A tyrosine on one helix of the target lies against two aromatic side chains of a nanobody, one of which also hydrogen bonds to its backbone. The target is a GNAT family N-acetyltransferase from Actinomycetes. Nothing here is measured: the structures are predicted, and each effect reflects a computed score of their interface.

Target sequence: MAISDKHQRRGYASDALALLLRFMFGERRYHKCEARILAYNAASLALHDKLGFASEGRLRDREFFAGRHHDLVIMGMTAPEFSERHGFGEL

Starting nanobody: QVQLQESGGGLVQAGGSLRLSCAASGSISSIFIVGWYRQAPGKLRELVAAIINNGYAGYADSVKGRFTISRDNAKNTVYLQMNSLKAEDTAVYYCNAIDLGGTGVEDYWGQGTQVTVSS

Here is the predicted structure of the unmutated complex.
């Protein structure tokens, strides 16, 4: 077991998603990216919020999973929002 | 539980090419981001490329234009094609898979494969 450092604890998921968003907005030139997240998945909601996604709605009883109905949260980020928060680097 | 197995590392001359593979097994029915990271001695592990299961990919500036990440969903395998290799590409390369769609945010790591670029 390696001693974890701060970079590992700050999240490889955050780094990977940010890299993908940079290419989707910067090279693929999408105007908007959306995520659909089960409402009880607090970790995924927090990750998307940290990256700059905004909550756009909650769909009641949208997904059936593990014997019960769950709400689905819609989070989105537009290209201008991405640019303001993360900046478009030349590279 | 997801298990990852890297392969394809080795010794290669500068300017050469290698193709790394990351084969996944286990329950991977949700959306996954698969990333290739590398770590040279004394340095921090850095993300070099990532791909989401719908095929969108992203690259670190240091490898853009030289490396290509791709995914074969039928084989549950992600590839990293590394061209025009340089000495600074020498590192242990790790495959990482991230599940964002389940009950949390979970990540899985392979054991790593050594890539050595000689001059």
């Amino acid at each position: 077991m390696a001693i974890s450092d701060k970079h590992q604890r700050r999240g490889y998921a955050s780094d990977a998603l940010a890299l993908l968003l940079r290419f989707m907005f910067g090279e693929r030139r999408y105007h908007k990216c959306e995520a659909r997240i089960l409402a009880y998945n607090a970790a995924s909601l927090a990750l998307h919020d940290k990256l700059g996604f905004a909550s756009e709605g909650r769909l009641r009883d949208r997904e059936f999973f593990a014997g019960r109905h769950h709400d689905l949260v819609i989070m989105g980020m537009t290209a201008p929002e991405f640019s303001e928060r993360h900046g478009f680097g030349e590279l | 539980q997801v298990q990852l197995q890297e392969s394809g590392g080795g010794l290669v001359q500068a300017g050469g090419s290698l193709r790394l593979s990351c084969a996944a097994s286990g329950s991977i029915s949700s959306i996954f981001i698969v990333g290739w990271y590398r770590q040279a001695p004394g340095k921090l592990r850095e993300l070099v490329a990532a791909i989401i299961n719908n095929g969108y990919a992203g690259y670190a500036d240091s490898v853009k234009g030289r490396f290509t990440i791709s995914r074969d969903n039928a084989k549950n395998t992600v590839y990293l094609q590394m061209n025009s290799l340089k000495a600074e590409d020498t590192a242990v390369y790790y495959c990482n898979a991230i599940d964002l769609g389940g009950t949390g945010v979970e990540d899985y790591w392979g054991q790593g494969t050594q890539v050595t670029v000689s001059s």

Numbering runs sequentially along each chain, without an antibody scheme. That tyrosine is target Tyr12, and its partners are binder Tyr37 and Trp109. Further along, the framework forms salt bridges to target Arg22 and Glu27, CDR1 and CDR2 cover target Leu17, Leu20 and Met24, and CDR3 reaches target Asn41 and Ser44. Each step makes one replacement in the incumbent, the best binder so far.

## Valine 105

Binder Val105, in CDR3, rests against target Ala43 and Ser44. What does one more carbon do, in p.Val105Ile?

Predicted affinity is about the same, and valine stays. Isoleucine extends to target Leu47, and binder Ile98 picks up target Tyr12, so added contacts need not mean a better design.

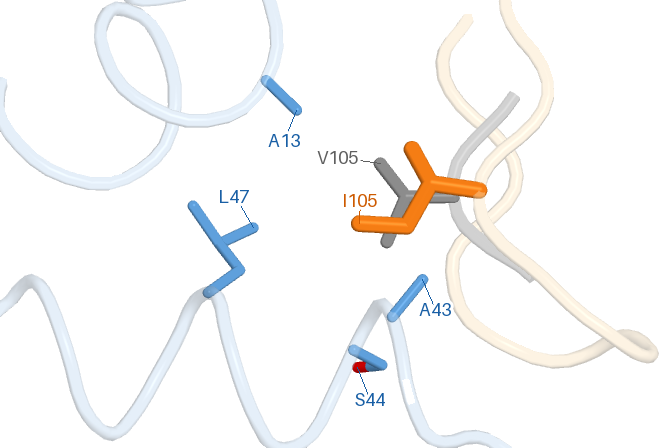
The p.Val105Ile replacement, with the old side chain gray, the new one orange, and target Ala13, Ala43, Ser44 and Leu47 blue. The close-ups each come from a single predicted structure, whose polar contacts are dashed; the discussion ignores those that don't recur across predictions.

## Glycine 58

Binder Gly58, in CDR2, only grazes target Leu19, Leu20 and Phe23. How does p.Gly58Leu fare beside this hydrophobic patch?

It is far inferior by the score, and no reliable pose emerges. Leucine matches the patch chemically, so the likely trouble is a lack of room.

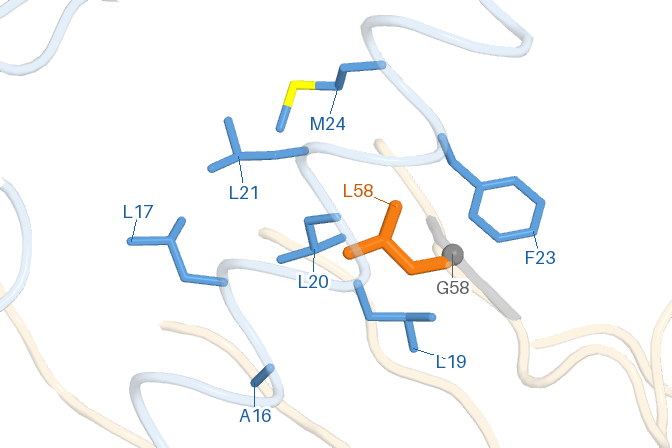
The p.Gly58Leu variant laid onto the incumbent's pose, near target Leu19, Leu20 and Phe23.

## Isoleucine 33

In CDR1, binder Ile33 nestles against target Leu17 and Leu20. What happens when p.Ile33Trp offers them a broad aromatic ring?

Predicted affinity is much lower. The binder can no longer be placed with confidence, perhaps because the rigid indole is too large for the space beside these leucines.

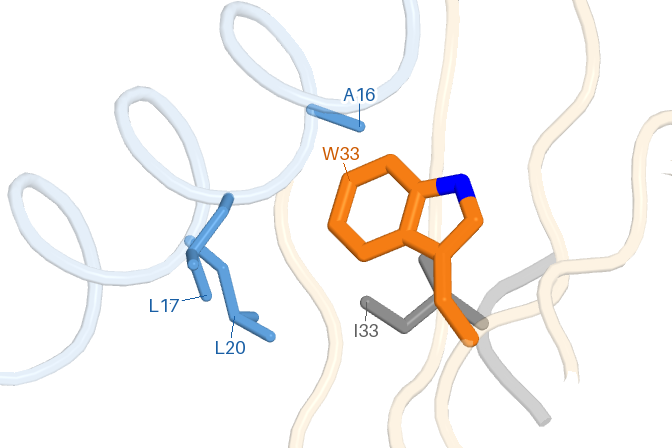
The p.Ile33Trp replacement with target Ala16, Leu17 and Leu20.

## An amide at 58

Asparagine is polar and somewhat smaller than leucine. What does p.Gly58Asn do where the binder's glycine skims target Leu19, Leu20 and Phe23?

By the score, the variant is far inferior to the incumbent. Its pose is uncertain, but crowding is again plausible, with the possible added cost of burying an amide among nonpolar groups.

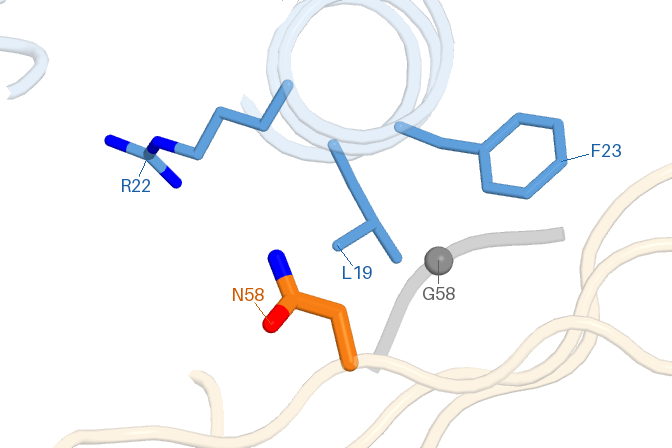
The p.Gly58Asn replacement with target Leu19, Arg22 and Phe23.

## Threonine 103

Binder Thr103, in CDR3, leans on target Tyr40. Does it matter if p.Thr103Val trades its hydroxyl for a methyl?

The score hardly moves, and threonine remains. Valine has nearly the same shape and meets the same tyrosine, which suggests that the hydroxyl contributes little.

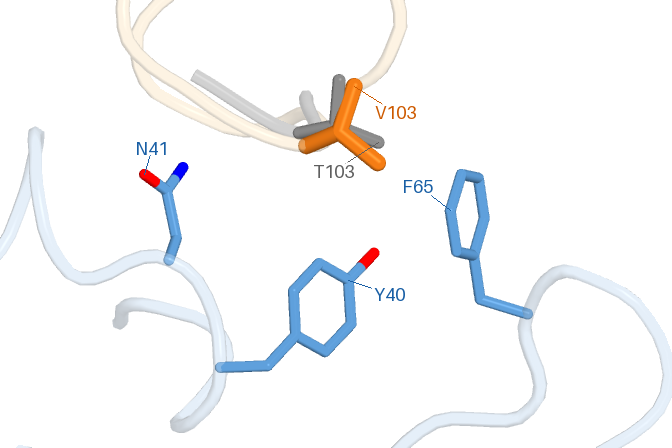
The p.Thr103Val replacement with target Tyr40, Asn41 and Phe65.

## A charge at 58

Arginine is long, flexible and positively charged. How does p.Gly58Arg compare with the glycine that brushes target Leu19, Leu20 and Phe23?

Predicted affinity is far lower, with no dependable pose. Flexibility probably cannot make up for bulk here, and a charge is a poor match for these nonpolar neighbors.

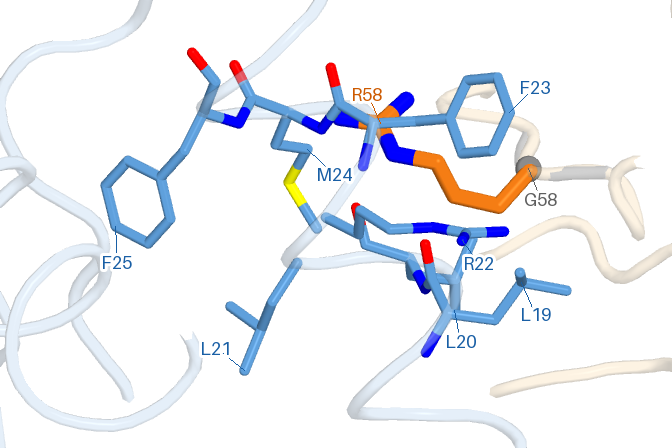
The p.Gly58Arg variant laid onto the incumbent's pose, with target residues Leu19 through Phe25.

## Glycine 102

The backbone of binder Gly102 hydrogen bonds to target Asn41. What follows when p.Gly102Leu gives this CDR3 position a hydrophobic side chain?

The result is inferior by the score. Leucine finds target Phe65, and binder Ile52 meets target Leu20, but the backbone bonds from positions 102 and 104 to Asn41 disappear. Binder Leu100 also loses its bond to target Ser44, and binder Thr103 leaves target Tyr40. The loop seems to rearrange at a cost that the new packing does not repay.

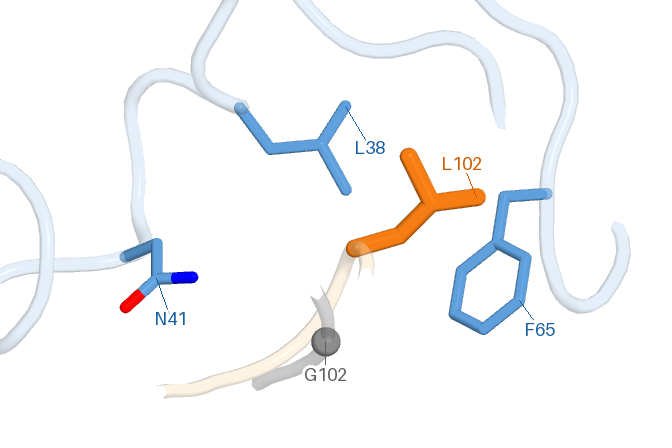
The p.Gly102Leu replacement with target Leu38, Asn41 and Phe65.

## Isoleucine at 103

With binder Thr103 still against target Tyr40, what does the longer branched side chain of p.Thr103Ile change?

Predicted affinity is essentially level, so the incumbent stands. Isoleucine makes only glancing contact with target Tyr40 and Asn41, which implies that close packing on this tyrosine is dispensable.

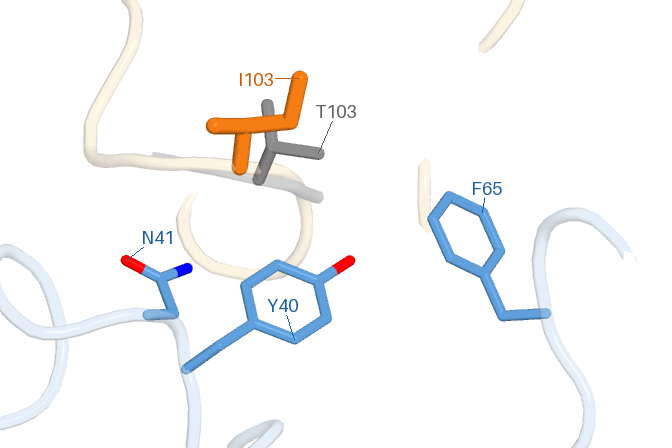
The p.Thr103Ile replacement with target Tyr40, Asn41 and Phe65.

## Alanine at 33

Binder Ile33 covers target Leu17 and Leu20. What if p.Ile33Ala trims it to a methyl group?

Predicted affinity is lower, and the pose becomes uncertain. Alanine probably leaves the leucines poorly covered. Taken with tryptophan, this points to a preference for a hydrophobic side chain of medium size.

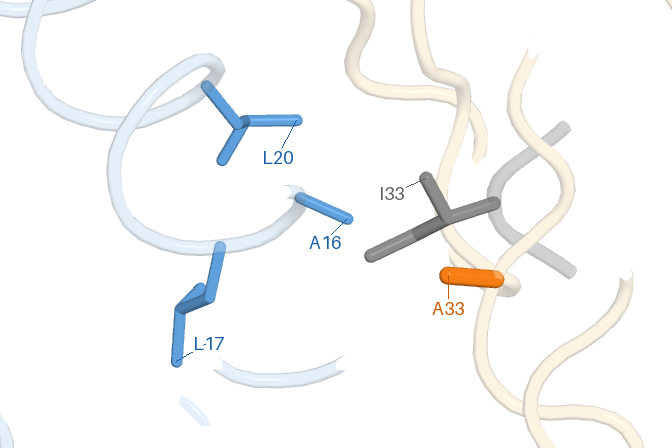
The p.Ile33Ala replacement with target Ala16, Leu17 and Leu20.

## Tyrosine 59

Binder Tyr59, in CDR2, has only faint contact with target Leu19. How does the interface respond when p.Tyr59Asp exchanges the ring for a short acid?

The two designs are comparable by the score, and tyrosine is retained. Aspartate is just as marginal against Leu19, so neither side chain appears to bear much load in this design.

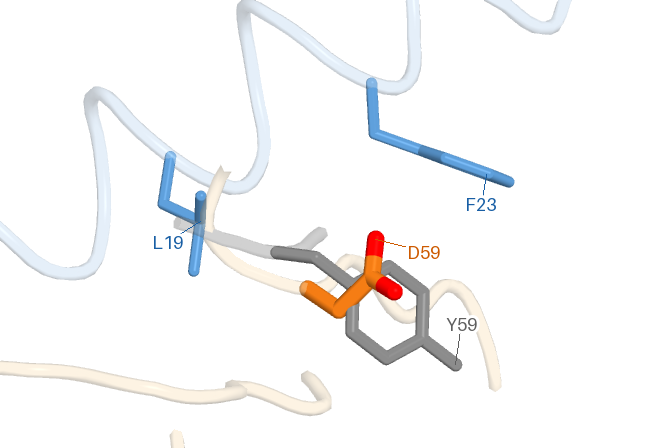
The p.Tyr59Asp replacement with target Leu19 and Phe23.

## Tyrosine 56

Binder Tyr56, in CDR2, lies against target Met24 and Tyr30 and hydrogen bonds to the latter. What comes of p.Tyr56Val, which puts a small branched group in its place?

The variant is superior by the score and becomes the incumbent. Valine gives up the hydrogen bond but touches both residues and adds target Arg28. Elsewhere, binder Ile52 gains target Met24, and binder Leu100 gains target His48. A compact nonpolar group may let the surfaces settle closer together.

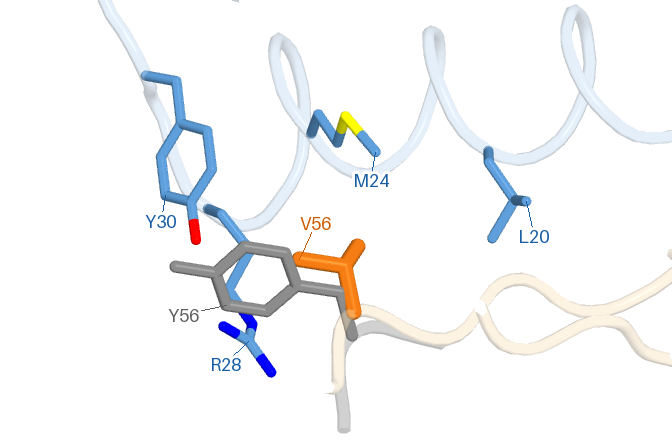
The p.Tyr56Val replacement with target Leu20, Met24, Arg28 and Tyr30.

## Asparagine 54

Nearby in CDR2, binder Asn54 has no lasting contact with the target. Does the negative charge of p.Asn54Asp make a difference?

There is no appreciable change in predicted affinity, and asparagine stays. Aspartate finds no steady partner either, presumably because this position lies outside the interface.

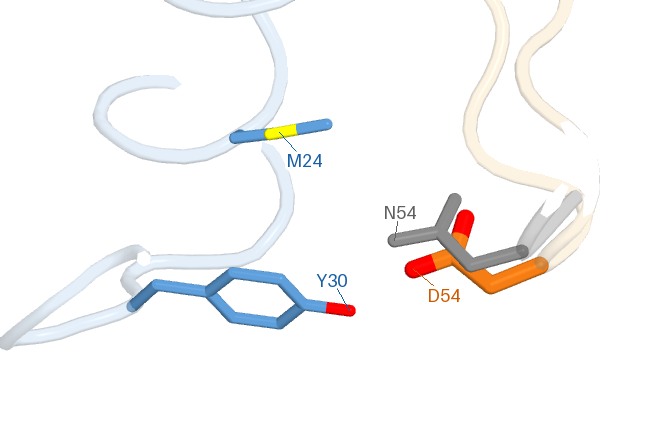
The p.Asn54Asp replacement with target Met24 and Tyr30.

## Isoleucine 98

At the base of CDR3, binder Ile98 sits on target Ala13. What does the larger surface of p.Ile98Trp bring?

It brings a much lower predicted affinity. Yet tryptophan touches target Arg9, Tyr12 and Ala13, and binder Val105 gains a backbone hydrogen bond to Arg9. These contacts do not explain the loss, though strain from fitting the ring is one possibility.

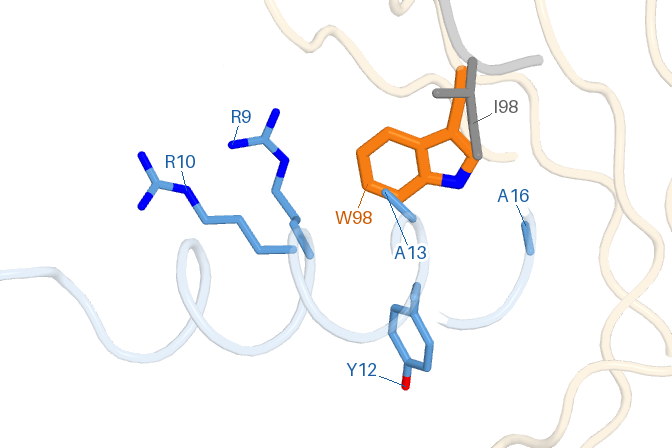
The p.Ile98Trp replacement with target Arg9, Tyr12 and Ala13.

## Glycine 104

Binder Gly104, in CDR3, makes a backbone hydrogen bond to target Asn41. What is the effect of adding a methyl through p.Gly104Ala?

Predicted affinity is higher, and Ala104 joins Val56 in the incumbent. The same bond persists and no new contact accounts for the gain. Alanine restricts the backbone more than glycine does, so it may favor the loop's bound shape.

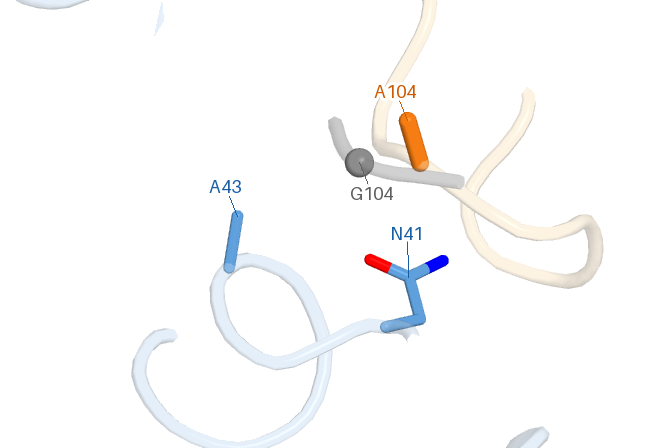
The p.Gly104Ala replacement with target Asn41 and Ala43.

## Isoleucine 31

Binder Ile31, in CDR1, scarcely reaches target Ala35, Arg36, Ile37 and His48. How does an aromatic ring with a polar tip fare here, in p.Ile31Tyr?

By the score it is superior, and Tyr31 is carried forward with Val56 and Ala104. The tyrosine packs against Ala35 and His48 and hydrogen bonds to the histidine, while binder Ile33 gains target Ala16. Its length probably spans a gap that isoleucine leaves open.

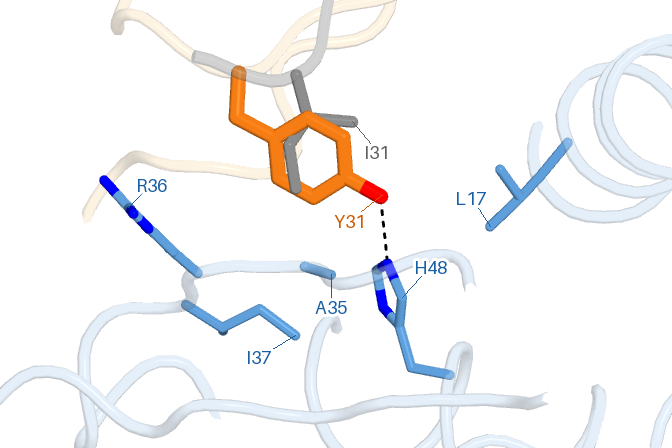
The p.Ile31Tyr replacement with target Ala35, Arg36, Ile37 and His48.

## Position 103 in a new setting

In the present incumbent, binder Thr103 rests on target Phe65. Does p.Thr103Val behave differently with this neighbor?

The score again shows little difference, and threonine is kept. Valine holds the Phe65 contact, although binder Ala104 loses its backbone bond to target Asn41. Position 103 appears to accept either of these similar shapes in both settings.

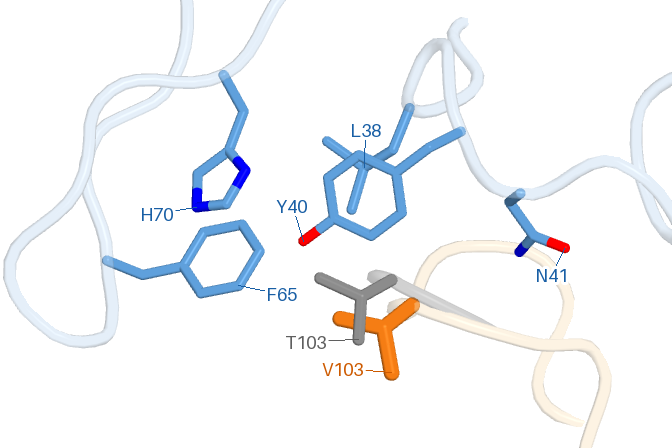
The p.Thr103Val replacement with target Leu38, Tyr40, Asn41, Phe65 and His70.

## Glycine 55

Binder Gly55, in CDR2, lightly brushes target Arg28. What happens when p.Gly55Ile places a branched side chain next to binder Val56?

The design is far inferior by the score. Isoleucine itself only brushes Arg28, while binder Val56 loses that arginine, binder Ile52 loses target Met24, and binder Ile33 loses target Ala16. Glycine may permit a turn that isoleucine cannot easily adopt, so that the disturbance spreads.

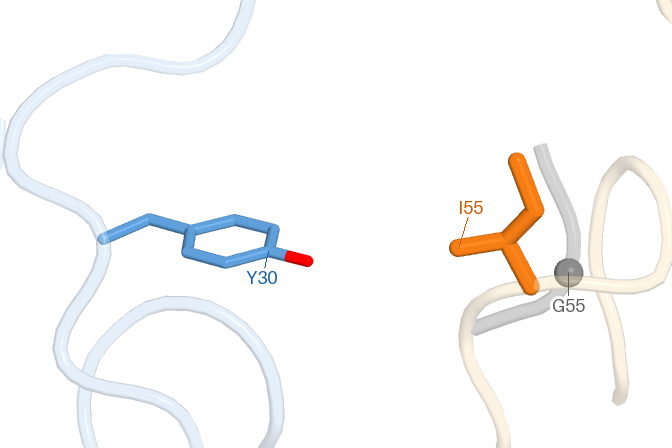
The p.Gly55Ile replacement with target Tyr30.

## Glycine 101

Binder Gly101, in CDR3, is just within reach of target Leu38 and Asn41. What does a methyl do at this point in the loop, in p.Gly101Ala?

Predicted affinity is lower than the incumbent's. Alanine has only slight contact with target Arg36, Leu38 and Asn41, which leaves the loss unexplained. The backbone may need glycine's freedom here, unlike at position 104.

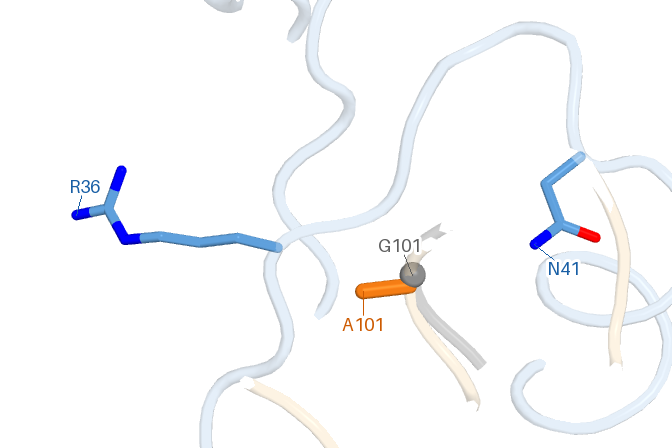
The p.Gly101Ala replacement with target Arg36 and Asn41.

## A ring at 58

Binder Gly58 still skirts target Leu19, Leu20 and Phe23. With Tyr31, Val56 and Ala104 now in the binder, how does the flat ring of p.Gly58His fare?

It proves far inferior by the score and yields no trustworthy pose. Leucine, asparagine, arginine and histidine differ widely in chemistry, so their shared bulk is the likeliest cause.

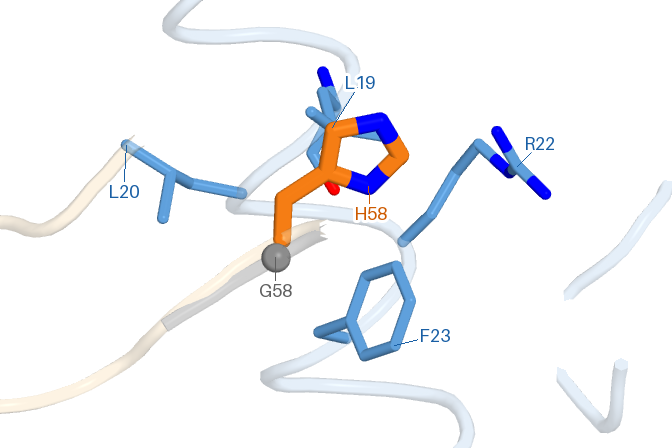
The p.Gly58His variant laid onto the incumbent's pose, with target Leu19, Leu20, Arg22 and Phe23.

## What the target asks of a binder

The best design overall carries p.Ile31Tyr, p.Tyr56Val and p.Gly104Ala. It is far superior to the starting nanobody by the score, and its interface is predicted with confidence.

Final nanobody: QVQLQESGGGLVQAGGSLRLSCAASGSISSYFIVGWYRQAPGKLRELVAAIINNGVAGYADSVKGRFTISRDNAKNTVYLQMNSLKAEDTAVYYCNAIDLGGTAVEDYWGQGTQVTVSS

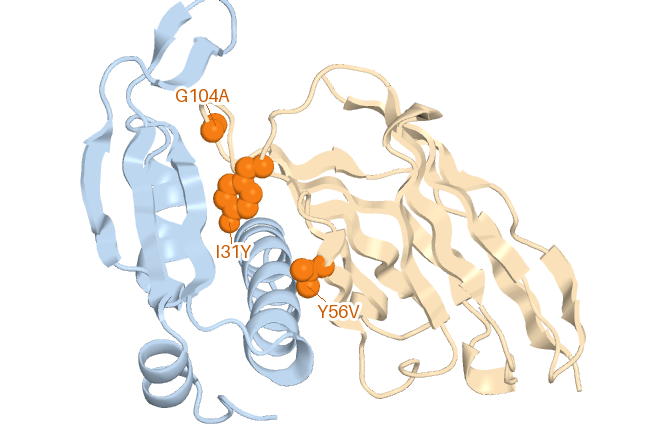
The whole final complex, with the target pale blue, the binder pale orange, and the side chains changed by p.Ile31Tyr, p.Tyr56Val and p.Gly104Ala as orange spheres.

The predictions favor modest hydrophobic side chains along the target's helical face: binder Ile33 on target Ala16, Leu17 and Leu20, binder Val56 on target Met24 and Arg28, and binder Ile98 on target Ala13. At binder position 31 they favor a longer ring with a hydroxyl for target His48.

Several other contacts go untested by any replacement. Binder Leu47, Ala50 and Ile52 extend the hydrophobic cover, binder Tyr37 and Trp109 hold target Tyr12, and binder Asp61 and Lys64 pair with target Arg22 and Glu27, respectively.

Around target Asn41 and Ser44, the predictions favor a CDR3 that hydrogen bonds through its backbone, with glycine at 101 and 102 and alanine at 104. Binder positions 54, 59, 103 and 105 tolerate the replacements tried, without benefit. The changes they disfavor are tryptophan at 33 or 98, alanine at 33 or 101, leucine at 102, and a bulky side chain in place of Gly55 or Gly58.